Designing a minibinder against PAI 1

The target is protease synthase and sporulation negative regulatory protein PAI 1, from Bacillota.

Target sequence: MMQEGMEIIPVKEEEIPVLAKLAAEIWREHYTPLLGPAQVAYMVDKFQSEAAIRRQLEQEHYRYYFFRCEGENAGFTGIQPTDGGQKLYLSKLYVARRFRGRGAARQGLEFLMDLCRREGYRAIWLTVNKHNSGSVAAYERLGMTRVRSQVAGIGGGFVMDDYVYEIEVPAENPAAGPA

The starting minibinder has 67 residues: QINEEILAELYELLKSYPGPARPTLESPNGTQKVPVKVKISVDVWEKVFSFLRKKGVEEVIIIIEEP

Structure prediction before any mutation:
């Protein structure tokens, strides 16, 4: 199931409009029941617009990947180096509803773990809204550990009341011994 | 921007609560473009956020360090 035709592909500059549209669609579907339409509209414009994605790529060292399945962009991830380049912030990990339950989140995290090993990141961390109980449970099943709580004021009087989750990435594979 | 005066006022607000009382500021280079971080030891984030909004600070990360 997990390996049936899913590819993880870097987002090209000309694909930024497609990425922004997918991000907005997933956000509105998933977060409107949780946050309400006003906060979702604010956050989609501020964080998921073409302009926001371009700034993140050009000025904030983000990288974006599509999850491509059955010829469609089923989801995406956005990542950023943090903590002086020692950790990888998993800023965005989203799967469209019709593609959920196929192991995309696990395959995405496994891909990022391999990236961390190649590029020398020691951990992957993320924030997740405390009331997003499905995602909280999913991250725990994927082996991530809750390391703290935080509340982010994001402008407009809106907040995100979050848990912070982290998973350590060993610096080397234990099988490196045979030299 | 959170400066020393705002931080001192925040300390006065928080010192009546139990636990480590002093809020701390974590910023890479002080007043940079990233949201500043305020660490508190008691989960009174609503009071902290309300106070900071009155000072014009709406983009902030409030870290809650439980005992």
């Amino acid at each position: 199931m997990m390996q049936e035709g899913m590819e993880i592909i870097p987002v090209k500059e000309e694909e930024i409009p497609v990425l922004a549209k997918l991000a907005a669609e997933i956000w509105r579907e998933h977060y409107t029941p949780l946050l309400g339409p006003a906060q979702v509209a604010y956050m989609v414009d501020k964080f998921q617009s073409e302009a926001a994605i371009r700034r993140q790529l050009e000025q904030e060292h983000y990288r974006y990947y599509f999850f491509r399945c059955e010829g469609e962009n089923a989801g995406f991830t956005g990542i950023q180096p943090t903590d002086g380049g020692q950790k990888l912030y998993l800023s965005k990990l989203y799967v469209a509803r019709r593609f959920r339950g196929r192991g995309a989140a696990r395959q995405g995290l496994e891909f990022l773990m391999d990236l961390c090993r190649r590029e020398g990141y020691r951990a992957i961390w993320l924030t997740v809204n405390k009331h997003n109980s499905g995602s909280v449970a999913a991250y725990e099943r994927l082996g991530m550990t809750r390391v703290r709580s935080q509340v982010a004021g994001i402008g407009g009087g809106f907040v995100m009341d979050d848990y912070v989750y982290e998973i350590e990435v060993p610096a080397e594979n234990p099988a490196a011994g045979p030299a | 921007q959170i400066n020393e005066e705002i931080l001192a006022e925040l300390y006065e607000l928080l010192k009546s609560y139990p636990g480590p009382a002093r809020p701390t500021l974590e910023s890479p280079n002080g007043t940079q473009k990233v949201p500043v971080k305020v660490k508190i030891s008691v989960d009174v984030w609503e009071k902290v956020f309300s106070f900071l909004r009155k000072k014009g600070v709406e983009e902030v990360i409030i870290i809650i360090e439980e005992p």

The site comprises the target's strand and loop residues from Arg148 to Asp161, plus its helical Lys46. All other residues named here belong to the binder. At the start, the binder's third strand pairs with the target through backbone hydrogen bonds, while its second helix lies against target Val151, Gly153, Gly157 and Val159.

The structures and binding effects described here come from computation, not measurement. Each variant is compared with the working design, the best so far.

1. Q: Does p.Trp45Phe/p.Glu59Leu give the target a stronger partner than the starting design?

A: No, a far weaker one is predicted. Trp45 originally rests on target Val151 and Val159, and Glu59 forms a salt bridge with target Lys46. Phenylalanine is smaller than tryptophan, and leucine has no charge to offer the lysine. The variant cannot be placed reliably, so neither mutation can be singled out. The starting design stays.

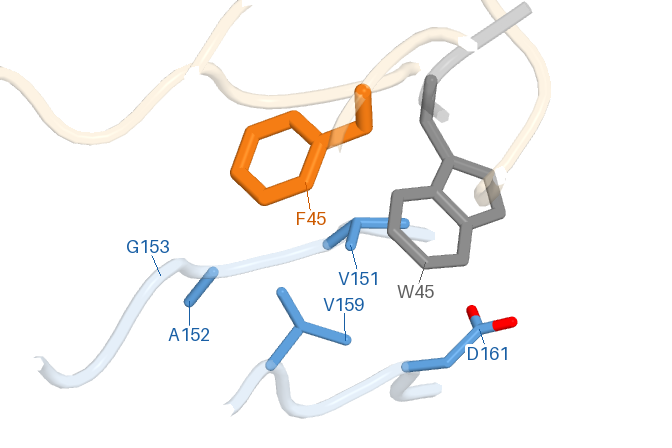
Close-up of p.Trp45Phe near target Val151, Val159 and Asp161, with the old side chain gray, the new one orange and target residues blue. Dashes in these pictures mark polar contacts in a single prediction; the text follows the consensus of the predictions, so the two can differ.

2. Q: Does p.Ile62Trp/p.Ile63Leu bring about stronger binding?

A: No, predicted binding weakens sharply. In the working design, Ile62 makes a backbone hydrogen bond with target Val151, while Ile63 only grazes Arg148 to Gln150. No dependable pose emerges for the variant. Isoleucine's branching near the backbone suits strands, so these replacements may unsettle the pairing. Both are dropped.

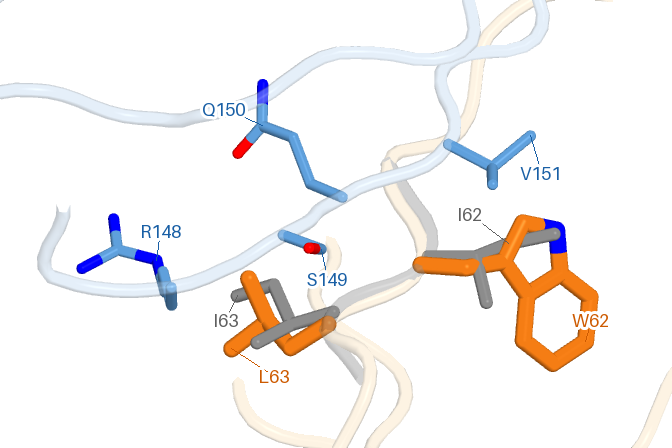
Close-up of p.Ile62Trp/p.Ile63Leu beside target Arg148 to Val151.

3. Q: What happens to binding when the binder carries p.Pro23Val/p.Val42Leu?

A: Predicted binding improves. Position 23 makes no lasting target contact either way, but Leu42, in the second helix, brushes target Asp161 where valine had no steady contact. Phe49 gains target Val151 and Ala152, and Ile61 also reaches Ala152. Meanwhile Trp45 leaves Val159, and Glu58 loses its hydrogen bonds to Gly156 and Gly157. The longer leucine may help reseat the helix, though its effect is not isolated. This becomes the working design.

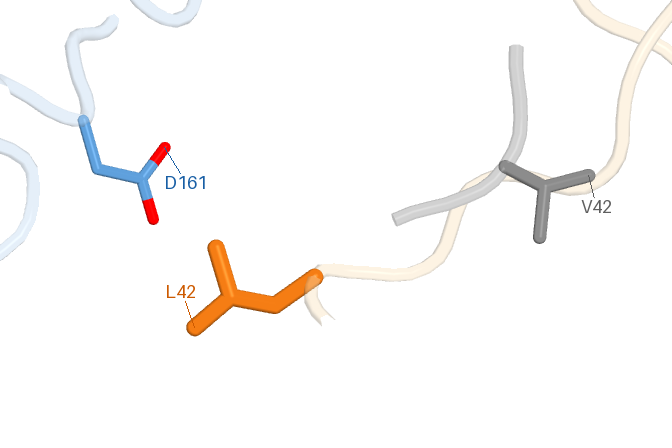
Close-up of p.Val42Leu near target Asp161, with the old binder laid onto the new pose.

4. Q: With p.Pro28Lys/p.Phe49Leu, would the binder hold the target more firmly?

A: Yes, more firmly, the prediction says. Loop position 28 has no steady target contact before or after. Leu49 keeps phenylalanine's contacts with target Gly153 and Val159 but gives up Val151 and Ala152, and Ile61 loses Ala152 too. These losses do not explain the gain, although leucine may simply fit better. Both mutations are carried forward.

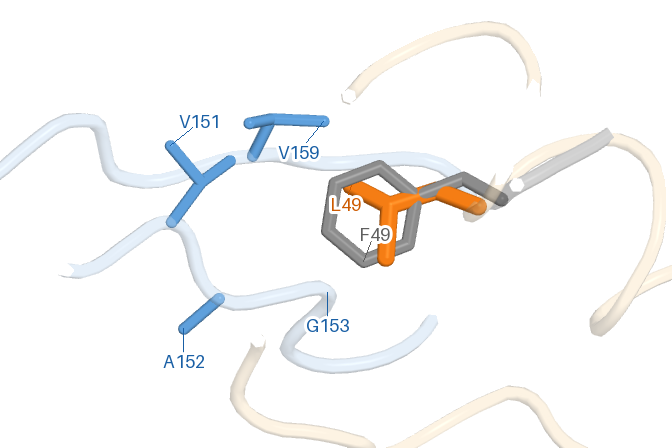
Close-up of p.Phe49Leu against target Val151, Ala152, Gly153 and Val159.

5. Q: Does p.Leu49Asn/p.Arg53Lys/p.Glu59Leu give the target a stronger partner?

A: No, the modelled partner is far weaker, with no trustworthy pose. Polar asparagine replaces the leucine covering target Gly153 and Val159, and lysine replaces an arginine that skims Gly157. Leu59 again cannot form the salt bridge to target Lys46. Losing hydrophobic cover, charge pairing or both could be responsible. The working design stands.

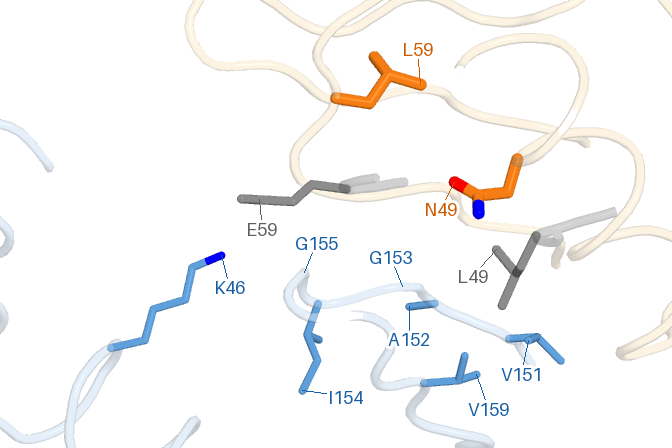
Close-up of p.Leu49Asn/p.Glu59Leu with target Lys46, Val151 to Gly155, and Val159.

6. Q: Does p.Lys33Pro/p.Ser41Thr bring about stronger binding?

A: No, computed binding weakens. Neither position touches the target steadily, before or after, so contacts offer no explanation. Proline lacks a backbone NH and might disturb the binder's second strand, but the threonine in the loop could also matter. Neither is kept.

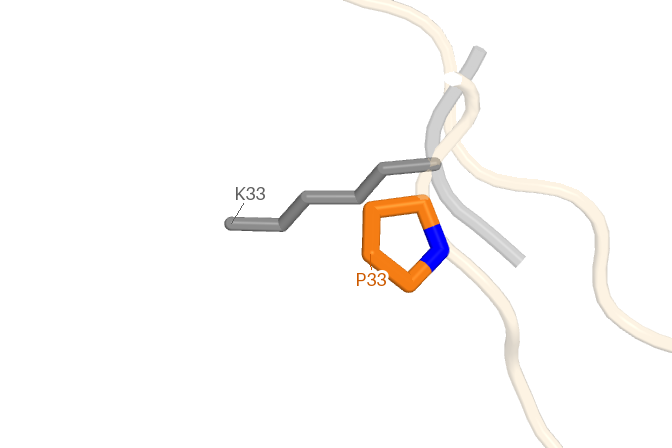
Close-up of p.Lys33Pro, with no target residue near enough to draw.

7. Q: What happens to binding with p.Glu58Asp/p.Val60Ser/p.Ile63Lys?

A: Predicted binding deteriorates greatly. In the working design, Glu58 and Val60 make backbone hydrogen bonds with target Gly155 and Gly153 respectively, and Ile63 lightly touches Arg148 to Gln150. The variant's position on the target is uncertain. Replacing branched hydrophobic residues with serine and lysine may destabilize the pairing strand. The variant is discarded.

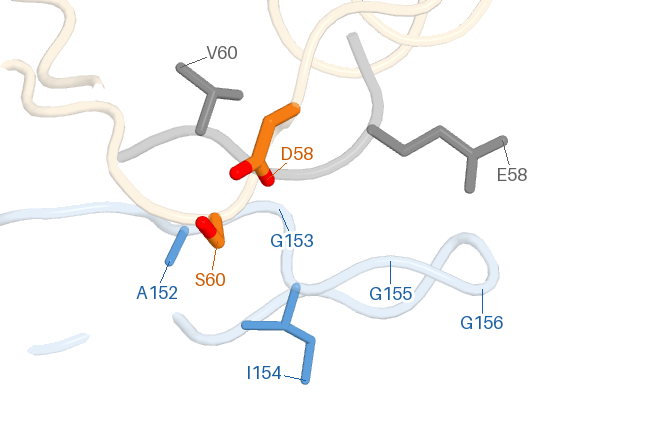
Close-up of p.Glu58Asp/p.Val60Ser near target Ala152 to Gly156, with the variant laid onto the earlier design's pose.

8. Q: Would p.Ser41Thr/p.Trp45Pro make the binder hold on more firmly?

A: No, less firmly in the model. Position 41 still has no stable contact. Pro45 meets target Val151 as tryptophan does, while Leu49 trades Gly153 for Val151. Proline may distort the helix, but Thr41 also appears in variant 6 and remains a suspect. The working design is unchanged.

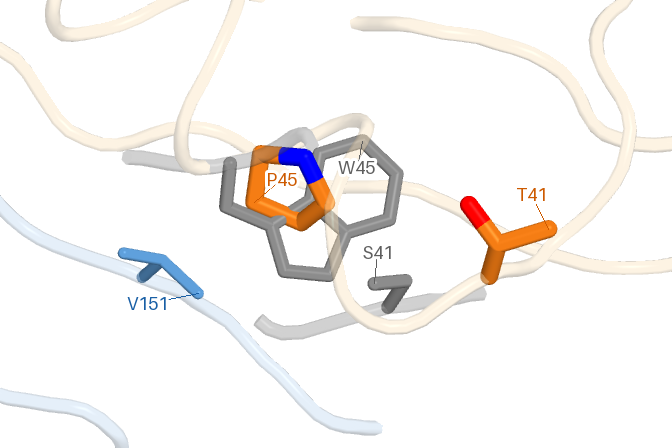
Close-up of p.Ser41Thr/p.Trp45Pro with target Val151.

9. Q: Does p.Glu58Thr/p.Val60Gln/p.Ile64Tyr give the target a stronger partner?

A: No, a much weaker one is expected. The binder shifts, and the mutated positions lose their backbone hydrogen bonds to target Gly155, Gly153 and Ser149. Thr58 merely grazes Gly155, Gln60 leans on Ile154, and Tyr64 retains only Gln150. The Glu59 salt bridge disappears too. New helix contacts with target Val151, Val159 and Asp161 apparently cannot make up for the disrupted pairing. Nothing is carried forward.

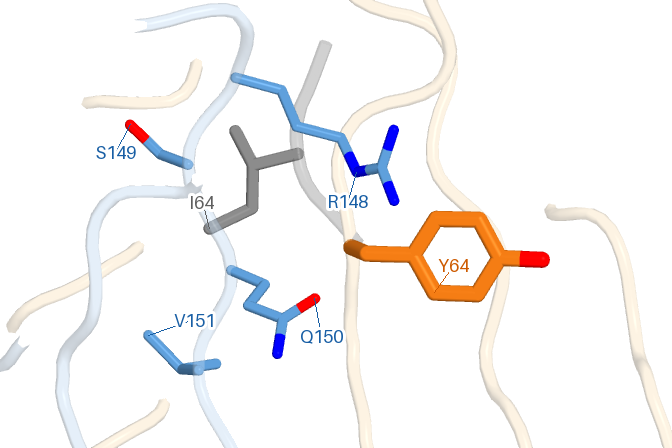
Close-up of p.Ile64Tyr beside target Arg148 to Val151.

10. Q: Does p.Tyr11Val/p.Trp45Ala/p.Glu58Asp bring about stronger binding?

A: Yes, stronger binding is predicted. Position 11, in the first helix, makes no steady target contact either way. Ala45 still touches target Val151, suggesting that tryptophan's bulk is unnecessary, and alanine favors a helix. Asp58 gives up the backbone bond to Gly155 and only brushes Gly153 to Gly156. The contacts do not reveal which mutation helps. All three enter the working design.

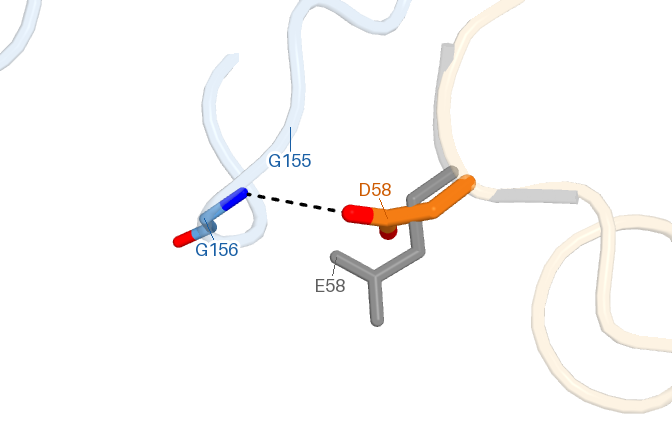
Close-up of p.Glu58Asp near target Gly155 and Gly156.

11. Q: What happens to binding when the binder carries p.Leu42Val/p.Leu49Thr?

A: Modelled binding deteriorates. Leu42 by now lies against target Val151 and Asp161, but valine keeps only Asp161. Thr49 loses Val159 and scarcely reaches Gly153. The binder shifts, and Asp58 settles against Gly155. The shorter side chains probably cover this largely nonpolar patch less well. Both leucines stay.

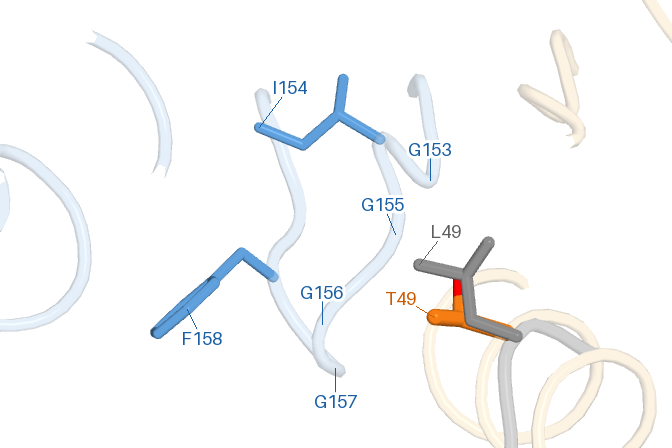
Close-up of p.Leu49Thr near target Gly153 to Phe158, with the old binder laid onto the new pose.

12. Q: With p.Leu42Val/p.Ile62Thr, would the binder hold on more firmly?

A: No, far less firmly by prediction. Val42 has no lasting contact with the target. Thr62 keeps the backbone bond to target Val151 and adds packing there, but the pose moves. Glu59 loses Lys46 and Ile154, and Val60 loses its bond to Gly153. The combination seems to loosen both helix and strand, and is set aside.

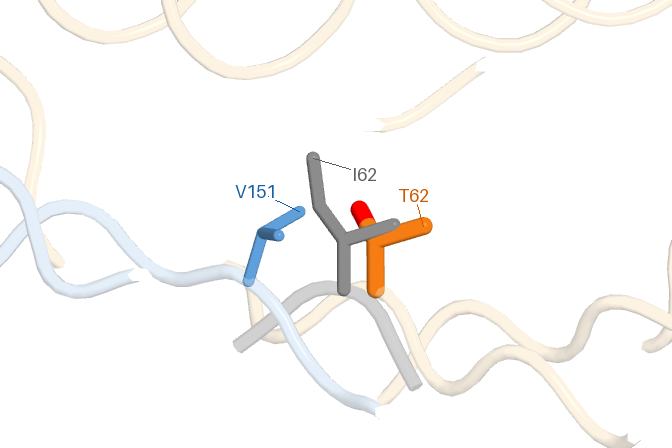
Close-up of p.Ile62Thr beside target Val151.

13. Q: Does p.Gln32Val/p.Ile61Thr give the target a stronger partner?

A: No, a roughly equivalent one is predicted. Position 32 has no steady contact in either form. Thr61 retains isoleucine's contact with target Gln150 and adds Ala152. Threonine is similarly branched, which may preserve the strand, and its polarity seems acceptable beside glutamine. The working design is retained.

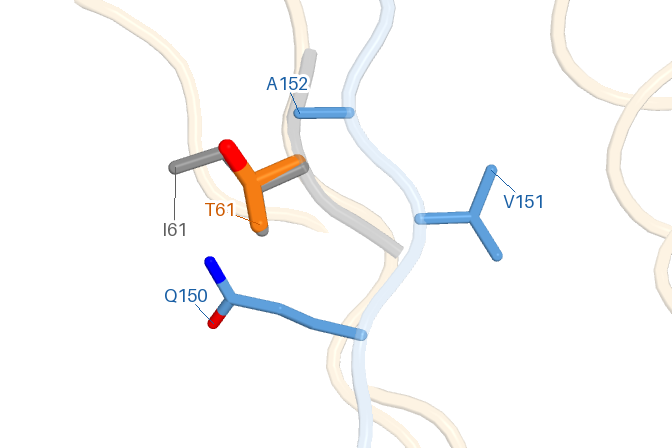
Close-up of p.Ile61Thr against target Gln150, Val151 and Ala152.

14. Q: Does p.Leu42Ala/p.Ile64Leu bring about stronger binding?

A: No, computed binding weakens greatly. Ala42 loses target Val151 and Asp161. Leu64 preserves the backbone bond to target Ser149 but not isoleucine's packing there. Leu49 also leaves Gly153, while Asp58 gains Gly155. Shortening position 42 again accompanies a predicted loss, though never as a lone mutation. Neither change is adopted.

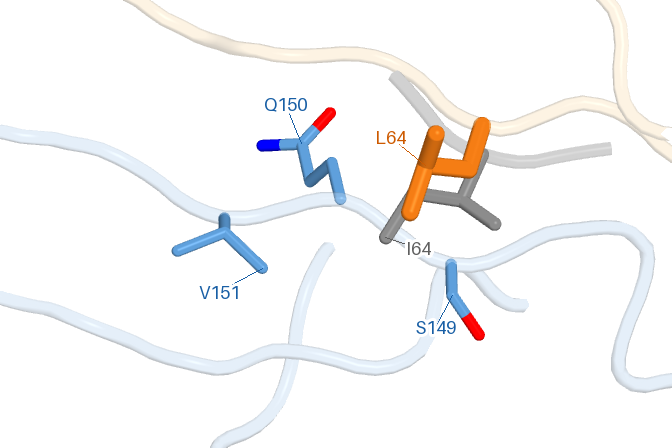
Close-up of p.Ile64Leu beside target Ser149, Gln150 and Val151.

15. Q: What happens to binding with p.Leu49Phe/p.Ile63Thr?

A: Predicted binding deteriorates. Phe49 adds target Val151 and Ala152 to leucine's contacts, and Thr63 rests on Arg148, which isoleucine only skims. However, Leu42 loses Val151. The ring may crowd out its neighbor, consistent with variant 4, although threonine could contribute. The working design stays.

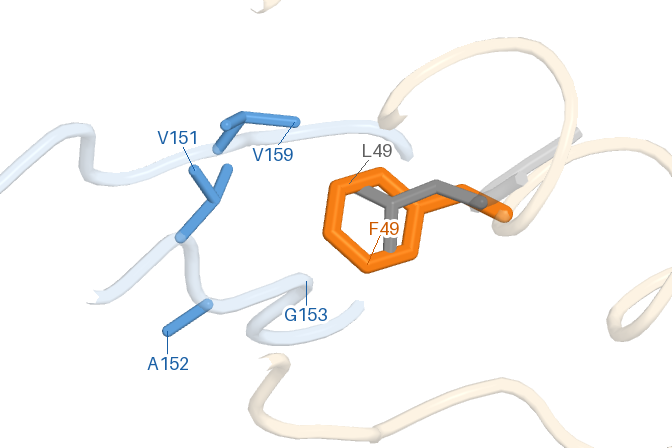
Close-up of p.Leu49Phe against target Val151, Ala152, Gly153 and Val159.

The best design overall is variant 10, carrying p.Tyr11Val/p.Pro23Val/p.Pro28Lys/p.Val42Leu/p.Trp45Ala/p.Phe49Leu/p.Glu58Asp. It is predicted to bind far better than the start, with a confidently modelled interface.

Final sequence: QINEEILAELVELLKSYPGPARVTLESKNGTQKVPVKVKISLDVAEKVLSFLRKKGVDEVIIIIEEP

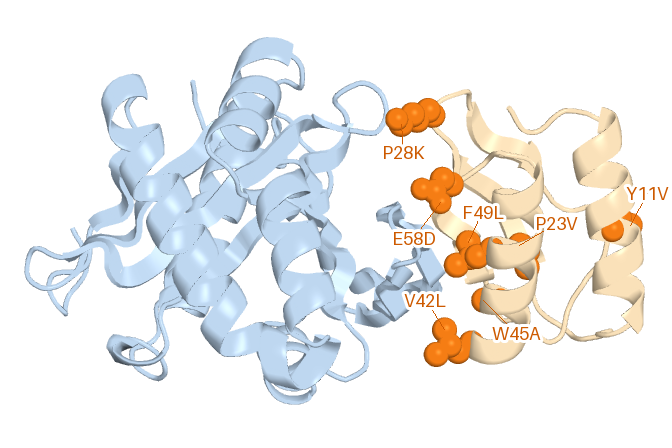
The whole final complex, with the target pale blue, the binder pale orange and side chains that differ from the start as orange spheres.

For this target, the predictions favor a paired strand backed by a compact hydrophobic helix face. Binder Val60, Ile62 and Ile64 make backbone hydrogen bonds with target Gly153, Val151 and Ser149, and branched hydrophobic side chains appear to suit these positions. Position 61, against target Gln150, takes isoleucine or threonine. Acidic Glu59 pairs with target Lys46 and lies on Ile154, while Glu65 rests on Arg148.

On the helix, the predictions favor leucine at 42 against target Val151 and Asp161, leucine at 49 over Gly153 and Val159, and allow a small alanine at 45 against Val151. They argue against shortening 42, polar or aromatic residues at 49, removing the charge at 59, bulky or polar replacements at 60, 62 and 64, and new prolines in helices or strands. Because every variant combines mutations, each preference remains an inference.